A lysine sits at the very end of a helix in 7,8-dihydroneopterin aldolase from Bacteroidota, just where the chain gives way to an arginine-bearing loop. That corner and the helical surfaces around it form the site for an antibody Fv.

The target: MENRITINDIRSYAFHGCMAEEEKTGAFFRTDVEMETDFRQAAENDDISGTVNYAAVYGIVQAEMKIRSRLIENVAYRIFVSIKKTFPQIKHLRIRVAKLNPPMDGNVGSAAVEIND

The starting design: VH: EVQLVESGGGLVQPGGSLRLSCAASGFTVNDDYIHWVRQAPGKGLEWVASIYAQWGLIYYADSVKGRFTISADTSKNTAYLQMNSLRAEDTAVYYCARLFGQESPEEARSYWGQGTLVTVSS VL: DIQMTQSPSSLSASVGDRVTITCRASQSVFVLVAWYQQKPGKAPKLLIYSADFLASGVPSRFSGSRSGTDFTLTISSLQPEDFATYYCQQQSVPPYTFGQGTKVEIK

This is the structural model for those sequences.
């Protein structure tokens, strides 16, 4: 049985990127989180102590997004490590971080990285 | 302007309790991590605890876990460190800090209080 | 827990010298190391965050670098106001440990 909690379409305004202008002019980012965890007992007892608090996960994402990185891979790995450390009961974690409308030549809607364990 | 002001330090006997306060101004205490960092006389810095109250994120150093409780009261814009079962090795200056703040895209800095001294002695 | 091993514990230098302080993390902390300056009786002051970003108002003679788990703070030309104790801190995962400190003294 696969029990999953997902938090989709977390939007952030942040300053990740290699260009000096990106330090001053930010971009929008989308983060998606998928967690496999056994929450059966929490669901049966209506008890938050047996599951992963998705508001806390959202808070981790937003806290890491505040710290500028040159690479979206770096912020994605920081988010991944922080969630796993905070919630060791997560069996499998998927993180996707996308930079929306990235500043590049061409017509690209987003550039993203995805981390699975 | 962002400021942090500690209070509540003093002399206490071993096994005693003390509550430190960290009054914040210029930002909402609920909107970022607040850290407690201590420094024993003549020694280095030691991280003690952190809270991000908005998201319920709380972390403790192993040396204080089970004895200290970090909390925040948004209505007073103040963070607290409740210290129970105090030991001589808890003697230190206690700082509250916002270790990284970026009030504008180009400006990054840390914010620290002036510290409050806790002395645990018979 | 991630240990931050800072060296040297102290050093003596003259005004104008180039000073290098190192910190080694016991495991990966990505680039998430901050450097602080502390003068006697004062709170620490942030110099460098995320290994090599200069904090606001910090003179350009301060710089940071990373090679794997080795982190370096460099002062390119030491000034009288730079005699202080310096600390590194990893900010990757709790506990957010500090190095032991490096006292920089006038020669």
């Amino acid at each position: 049985m696969e029990n999953r909690i997902t938090i989709n379409d977390i939007r952030s305004y942040a300053f990740h990127g290699c260009m000096a202008e990106e330090e001053k002019t930010g971009a929008f980012f989308r983060t998606d989180v998928e967690m496999e965890t056994d929450f059966r007992q929490a669901a049966e007892n209506d008890d938050i102590s047996g599951t992963v608090n998705y508001a806390a996960v959202y808070g981790i994402v937003q806290a890491e997004m505040k710290i500028r990185s040159r690479l979206i891979e770096n912020v994605a790995y920081r988010i991944f490590v922080s969630i796993k450390k905070t919630f060791p009961q997560i069996k499998h974690l998927r993180i996707r971080v996308a930079k929306l409308n990235p500043p590049m030549d061409g017509n690209v809607g987003s550039a993203a990285v995805e981390i699975n364990d | 302007e962002v400021q942090l002001v500690e209070s509540g330090g003093g002399l206490v006997q071993p096994g005693g309790s003390l509550r430190l306060s960290c009054a914040a101004s210029g930002f909402t205490v609920n909107d970022d991590y607040i850290h407690w960092v201590r420094q024993a006389p003549g020694k280095g810095l030691e991280w003690v605890a952190s809270i991000y109250a908005q998201w319920g994120l709380i972390y403790y150093a192993d040396s204080v876990k089970g004895r200290f409780t970090i909390s925040a009261d948004t209505s007073k814009n103040t963070a607290y460190l409740q210290m129970n079962s105090l030991r001589a090795e808890d003697t230190a200056v206690y700082y509250c800090a916002r270790l990284f703040g970026q009030e504008s895209p180009e400006e990054a800095r840390s914010y620290w209080g002036q510290g409050t001294l806790v002395t645990v002695s018979s | 827990d991630i240990q931050m091993t800072q060296s040297p514990s102290s050093l003596s230098a003259s005004v104008g010298d180039r000073v290098t302080i190192t910190c080694r993390a016991s495991q990966s902390v990505f680039v998430l190391v901050a450097w602080y300056q502390q003068k006697p009786g004062k709170a620490p002051k942030l110099l460098i965050y995320s290994a090599d970003f200069l904090a606001s108002g910090v003179p350009s003679r301060f710089s940071g670098s990373r090679s794997g788990t080795d982190f370096t703070l460099t002062i390119s030309s030491l000034q009288p106001e730079d005699f202080a104790t310096y600390y590194c801190q990893q900010q990757s995962v709790p506990p957010y440990t500090f190095g032991q400190g490096t006292k920089v003294e006038i020669k």

Every structure and binding outcome here is computed, not measured. Binder residues carry H: for the heavy chain or L: for the light chain, and target residues have no prefix. Numbering runs sequentially along each chain, without an antibody scheme.

## Mutant 1: L:S92L

Predicted binding improves after L:S92L. The serine in CDR-L3 has no steady partner, whereas leucine reaches V81 on a target helix, plausibly covering an exposed hydrophobic spot. A salt bridge also appears between H:D32 and K66, the lysine at the corner. The edit carries forward.

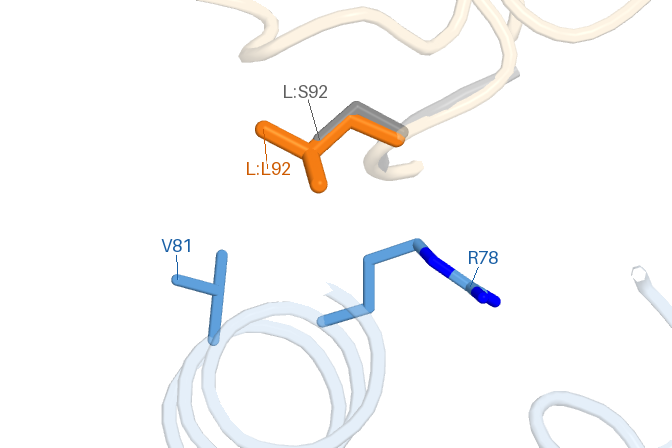
L:S92L beside R78 and V81, with the old side chain gray, the new one orange and target residues blue. Here and below, any dashes link polar atoms that lie close in one sampled model; the discussion ignores those that don't recur across predictions.

## Mutant 2: L:F53Q

If the binder takes on L:F53Q, its engagement will likely be severely impaired. The CDR-L2 phenylalanine lies against R68 and R70, while glutamine only grazes R70. Arginines stack well on aromatic rings, which may explain the preference. The H:D32 salt bridge is among the losses elsewhere, and phenylalanine stays.

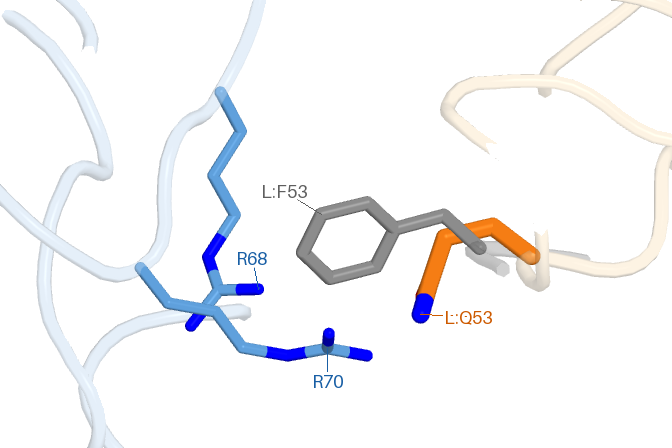
L:F53Q beside the target's R68 and R70.

## Mutant 3: L:L92Y

L:L92Y is predicted to leave the binder holding the target less tightly. Tyrosine keeps the V81 contact and adds R78, but L:F30 loses V81 and L:V93 loses K85. The larger side chain may gain its reach at its neighbors' expense, so leucine remains.

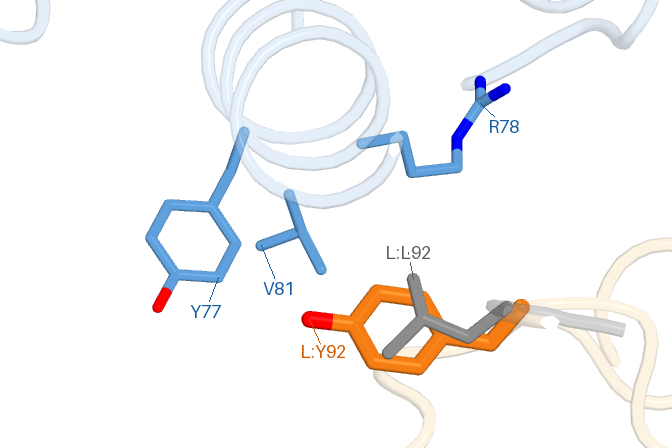
L:L92Y with Y77, R78 and V81.

## Mutant 4: H:Y52F

Modelled binding deteriorates after H:Y52F. Either ring at this CDR-H2 position rests on A63, but phenylalanine lacks the hydroxyl that hydrogen-bonds to K66. That loss seems to outweigh a new salt bridge between H:E106 and K24. The edit is dropped.

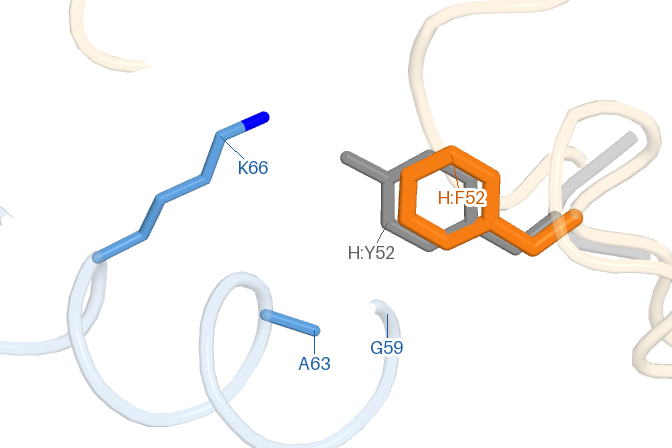
H:Y52F with G59, A63 and K66.

## Mutant 5: H:L57F

With H:L57F, engagement is expected to be badly impaired. This CDR-H2 leucine fits against A56, G59 and I60 on one face of a helix. The mutant has no reliable modelled position on the target, perhaps because a rigid ring is too bulky for that fit. Leucine stays.

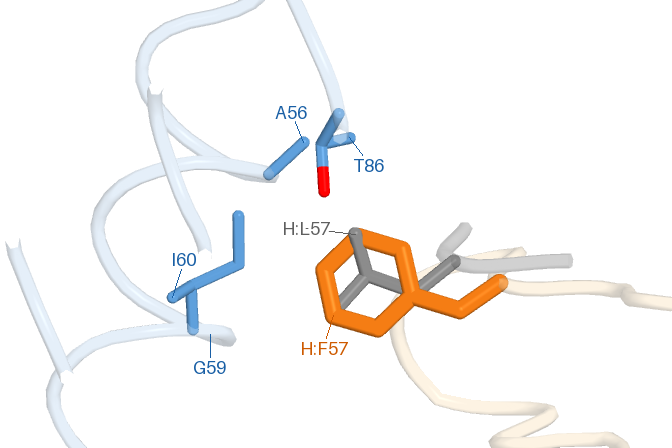
H:L57F with A56, G59, I60 and T86.

## Mutant 6: H:W55Y and L:V31L

Together, H:W55Y and L:V31L are predicted to tighten binding. Tyrosine in CDR-H2 covers A55, Y58 and G59, as tryptophan does, and position L:31 in CDR-L1 only brushes N74 before and after. Next door, L:F30 gains a backbone hydrogen bond to N74 and gives up V81. That adjustment may help, but neither edit can be credited alone. Both join the best design so far.

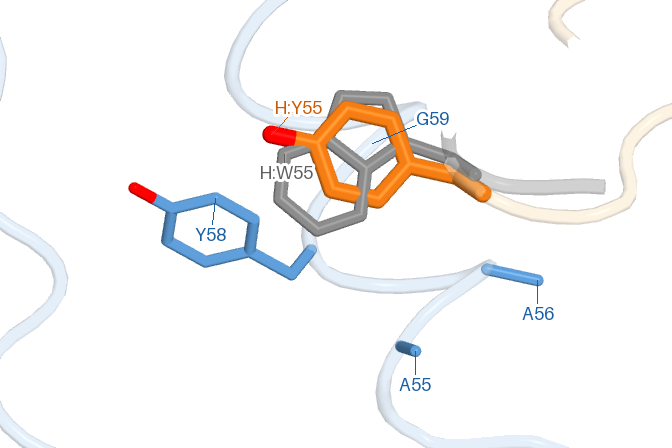
H:W55Y with A55, A56, Y58 and G59.

## Mutant 7: H:Y55F and L:V93P

Computed binding remains comparable after H:Y55F and L:V93P. Phenylalanine keeps tyrosine's partners, suggesting that the ring does the packing. In CDR-L3, proline holds V81 but loses K85, while neighboring L:P94 gains a backbone hydrogen bond to that lysine. L:F30 also picks up V81, and L:L32 picks up I67. Gains and losses may cancel, and neither edit is kept.

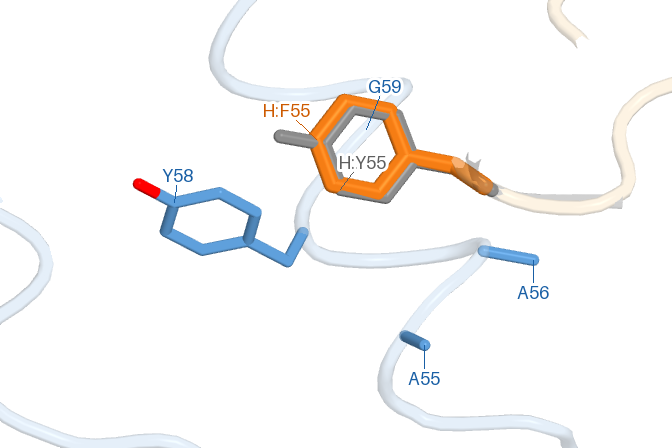
H:Y55F with A55, A56, Y58 and G59.

## Mutant 8: H:Y52I

If the binder takes on H:Y52I, predicted engagement is preserved. Tyrosine leans on A63, while isoleucine merely skims G59 and A63. In the best design so far, the tyrosine no longer shows its hydrogen bond to K66, which may be why replacing it costs less than in mutant 4. With nothing gained, tyrosine stays.

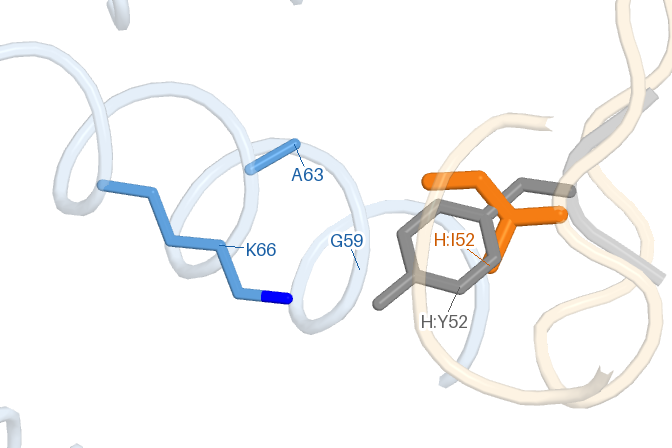
H:Y52I with G59, A63 and K66.

## Mutant 9: H:A108V

H:A108V is expected to leave the binder gripping more tightly. Neither side chain at this CDR-H3 position makes steady contact with the target, so direct contacts don't explain the gain. Valine may influence how the loop sits: H:F100 now meets K66, and H:E106 meets K24. Less favorably, the positive H:R98 approaches K66, and L:F53 loses R68. The edit carries forward.

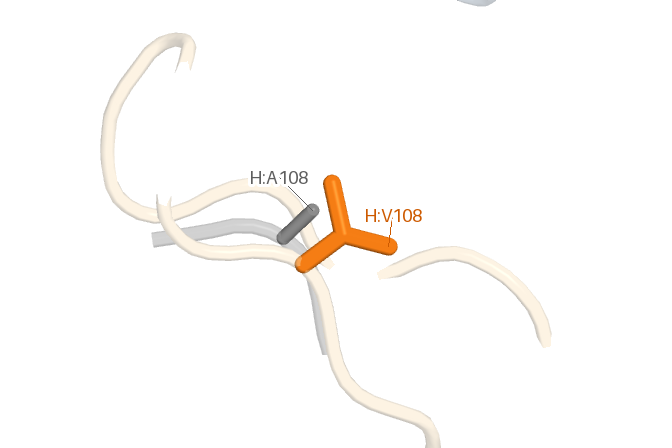
H:A108V, with no target residue close enough to draw.

## Mutant 10: H:Y55M

Predicted binding deteriorates sharply after H:Y55M. Tyrosine spans A55, Y58 and G59, but with methionine the complex cannot be modelled with confidence. Because glycine has no side chain, it leaves a flat patch of helix that probably suits a ring better than a flexible chain. Tyrosine remains.

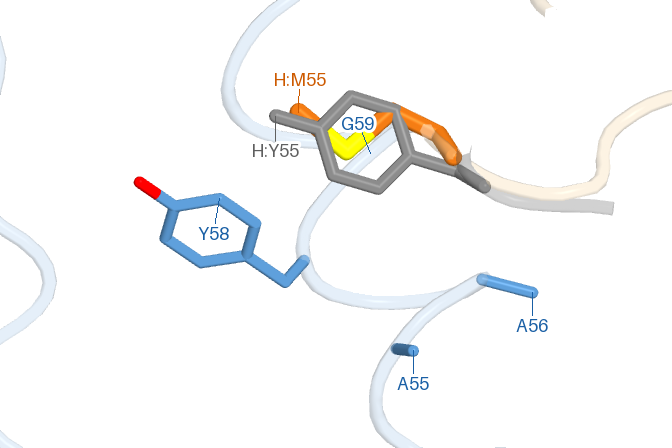
H:Y55M with A55, A56, Y58 and G59.

## Mutant 11: H:F100V

With H:F100V, modelled engagement is impaired. The CDR-H3 phenylalanine presses against K66 and I67, and valine appears too short to reach either. The H:D32 salt bridge and the H:E106 contact with K24 also go, although H:Y52 regains its hydrogen bond to K66. The edit is set aside.

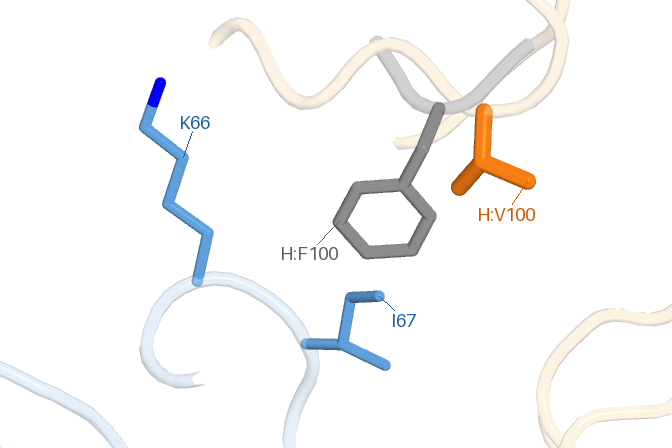
H:F100V beside K66 and I67.

## Mutant 12: H:Y59L and L:L92F

H:Y59L and L:L92F are predicted to leave binding far weaker. The CDR-H2 tyrosine both hydrogen-bonds to T86 and rests against it, and leucine does neither. Phenylalanine at L:92 retains the current contacts with R78 and V81. Elsewhere, the H:D32 salt bridge and the L:F30 bond to N74 disappear. Losing T86 is a plausible cause, though the effects can't be separated. Both edits are dropped.

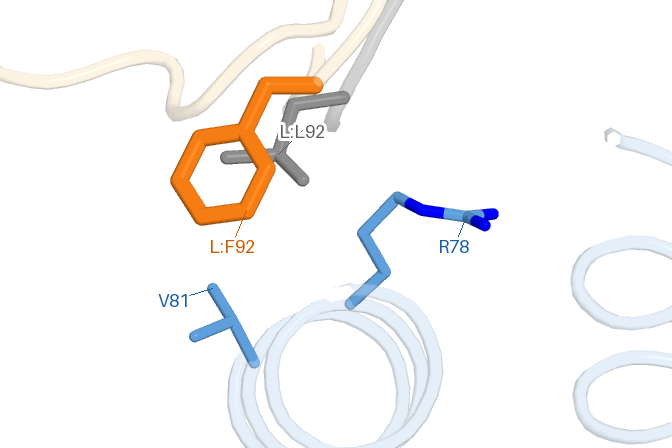
L:L92F beside R78 and V81.

## Mutant 13: H:D32K

Computed binding falls steeply after H:D32K. The CDR-H1 aspartate forms a salt bridge with K66, and lysine puts a positive charge there instead. Trading attraction for repulsion is the likely explanation. H:F100 also loses K66, and H:L57 loses G59. Aspartate stays.

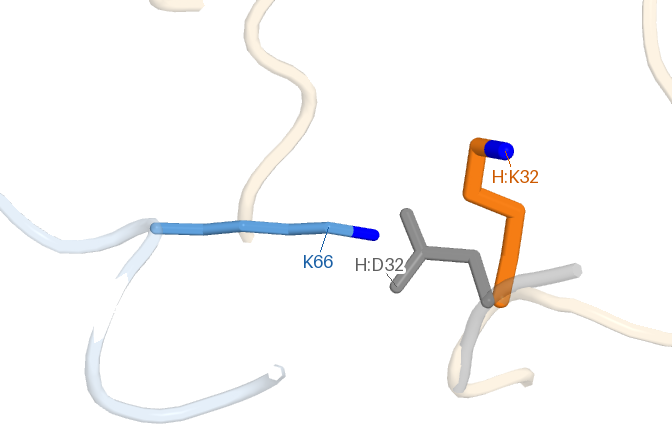
H:D32K beside the target's K66.

## Mutant 14: H:Y59T and L:S50V

If the binder takes on H:Y59T and L:S50V, its engagement is expected to suffer. Threonine loses tyrosine's hold on T86, probably because its hydroxyl sits on too short a side chain. In CDR-L2, valine makes only glancing contact with I67 and R68, just as serine does. H:F100 also slips off K66. The contacts point toward the heavy-chain edit without isolating it, and neither is kept.

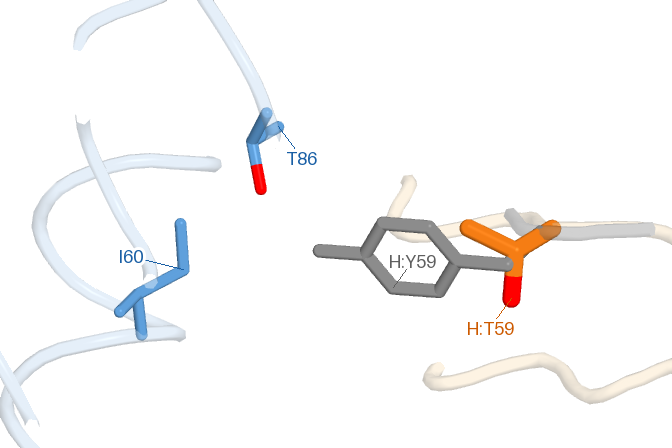
H:Y59T beside I60 and T86.

## Mutant 15: H:L57V

H:L57V is predicted to loosen binding greatly. Where leucine nestles against A56, G59 and I60, valine yields no trustworthy arrangement of the complex. With both a larger and a smaller hydrophobic residue faring badly, this spot seems to select for shape. Leucine remains.

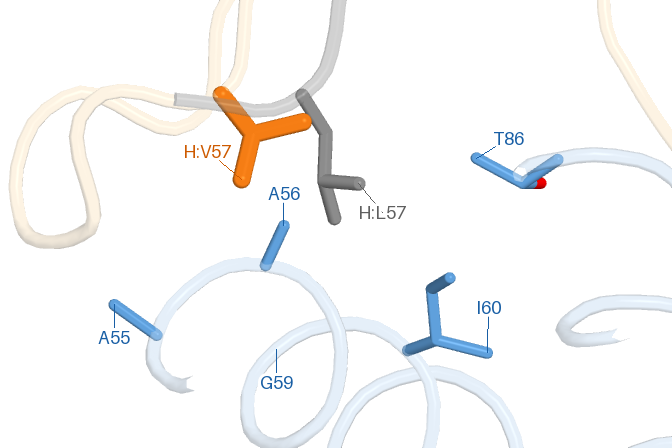
H:L57V with A55, A56, G59, I60 and T86.

## Mutant 16: H:Y59Q and L:L32Y

Modelled binding deteriorates severely after H:Y59Q and L:L32Y. Glutamine finds no steady partner in place of T86. The new CDR-L1 tyrosine keeps leucine's contact with R78 and adds a hydrogen bond to S69, while L:F53 regains R68 and L:F30 loses its bond to N74. Once again a setback accompanies the loss of T86, but either edit could contribute. Both are discarded.

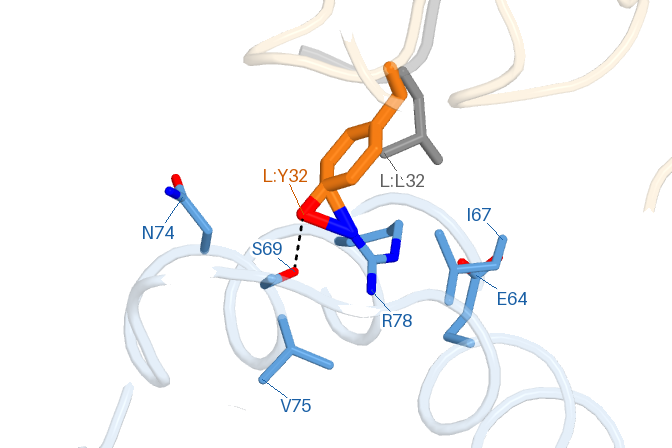
L:L32Y with nearby target residues, including S69, N74 and R78.

## Mutant 17: H:Y55I

With H:Y55I, predicted engagement is greatly impaired. Tyrosine's seat on A55, Y58 and G59 gives way to a complex too uncertain to interpret. Isoleucine, like methionine, is hydrophobic but has no flat face, which strengthens the case for a ring here. Tyrosine stays.

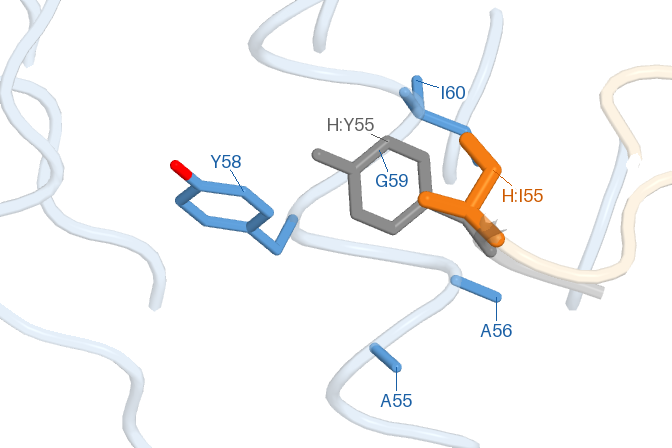
H:Y55I with A55, A56, Y58, G59 and I60.

## What this target wants

The best design overall is mutant 9, which carries L:S92L, H:W55Y, L:V31L and H:A108V. It is predicted to bind far better than the starting design, with a confidently modelled interface.

Its sequence: VH: EVQLVESGGGLVQPGGSLRLSCAASGFTVNDDYIHWVRQAPGKGLEWVASIYAQYGLIYYADSVKGRFTISADTSKNTAYLQMNSLRAEDTAVYYCARLFGQESPEEVRSYWGQGTLVTVSS VL: DIQMTQSPSSLSASVGDRVTITCRASQSVFLLVAWYQQKPGKAPKLLIYSADFLASGVPSRFSGSRSGTDFTLTISSLQPEDFATYYCQQQLVPPYTFGQGTKVEIK

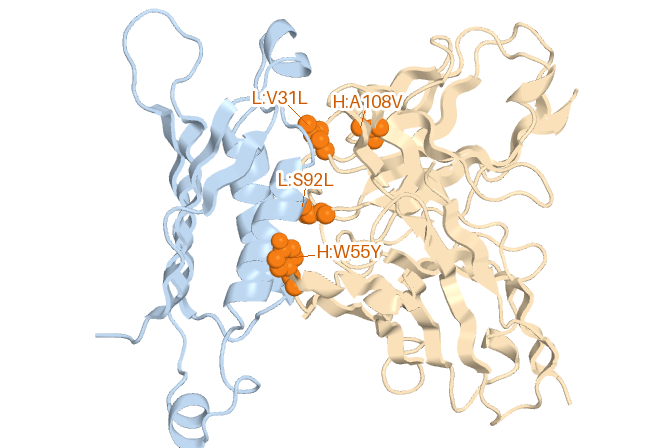
The final complex, with the target pale blue, the binder pale orange and side chains that differ from the start as orange spheres.

Along the helix bearing G59, the predictions favor an aromatic ring at H:55 and leucine at H:57. They also appear to favor tyrosine at H:59 reaching T86, although that position only ever changes alongside another. Around K66, they favor a negative charge at H:32 and a large hydrophobic ring at H:100, with valine at H:108 apparently helping indirectly.

On the light chain, the preferred residues are phenylalanine at L:53 against R70, next to the untested L:D52 salt bridge, and a medium-sized hydrophobic leucine at L:92 over V81.

The predictions argue against aliphatic side chains at H:55, resizing H:57, a positive charge at H:32, shortening H:100, glutamine at L:53 and a bulky tyrosine at L:92. On this surface, hydrophobicity seems to pay only when the side chain also has the shape and reach to fit.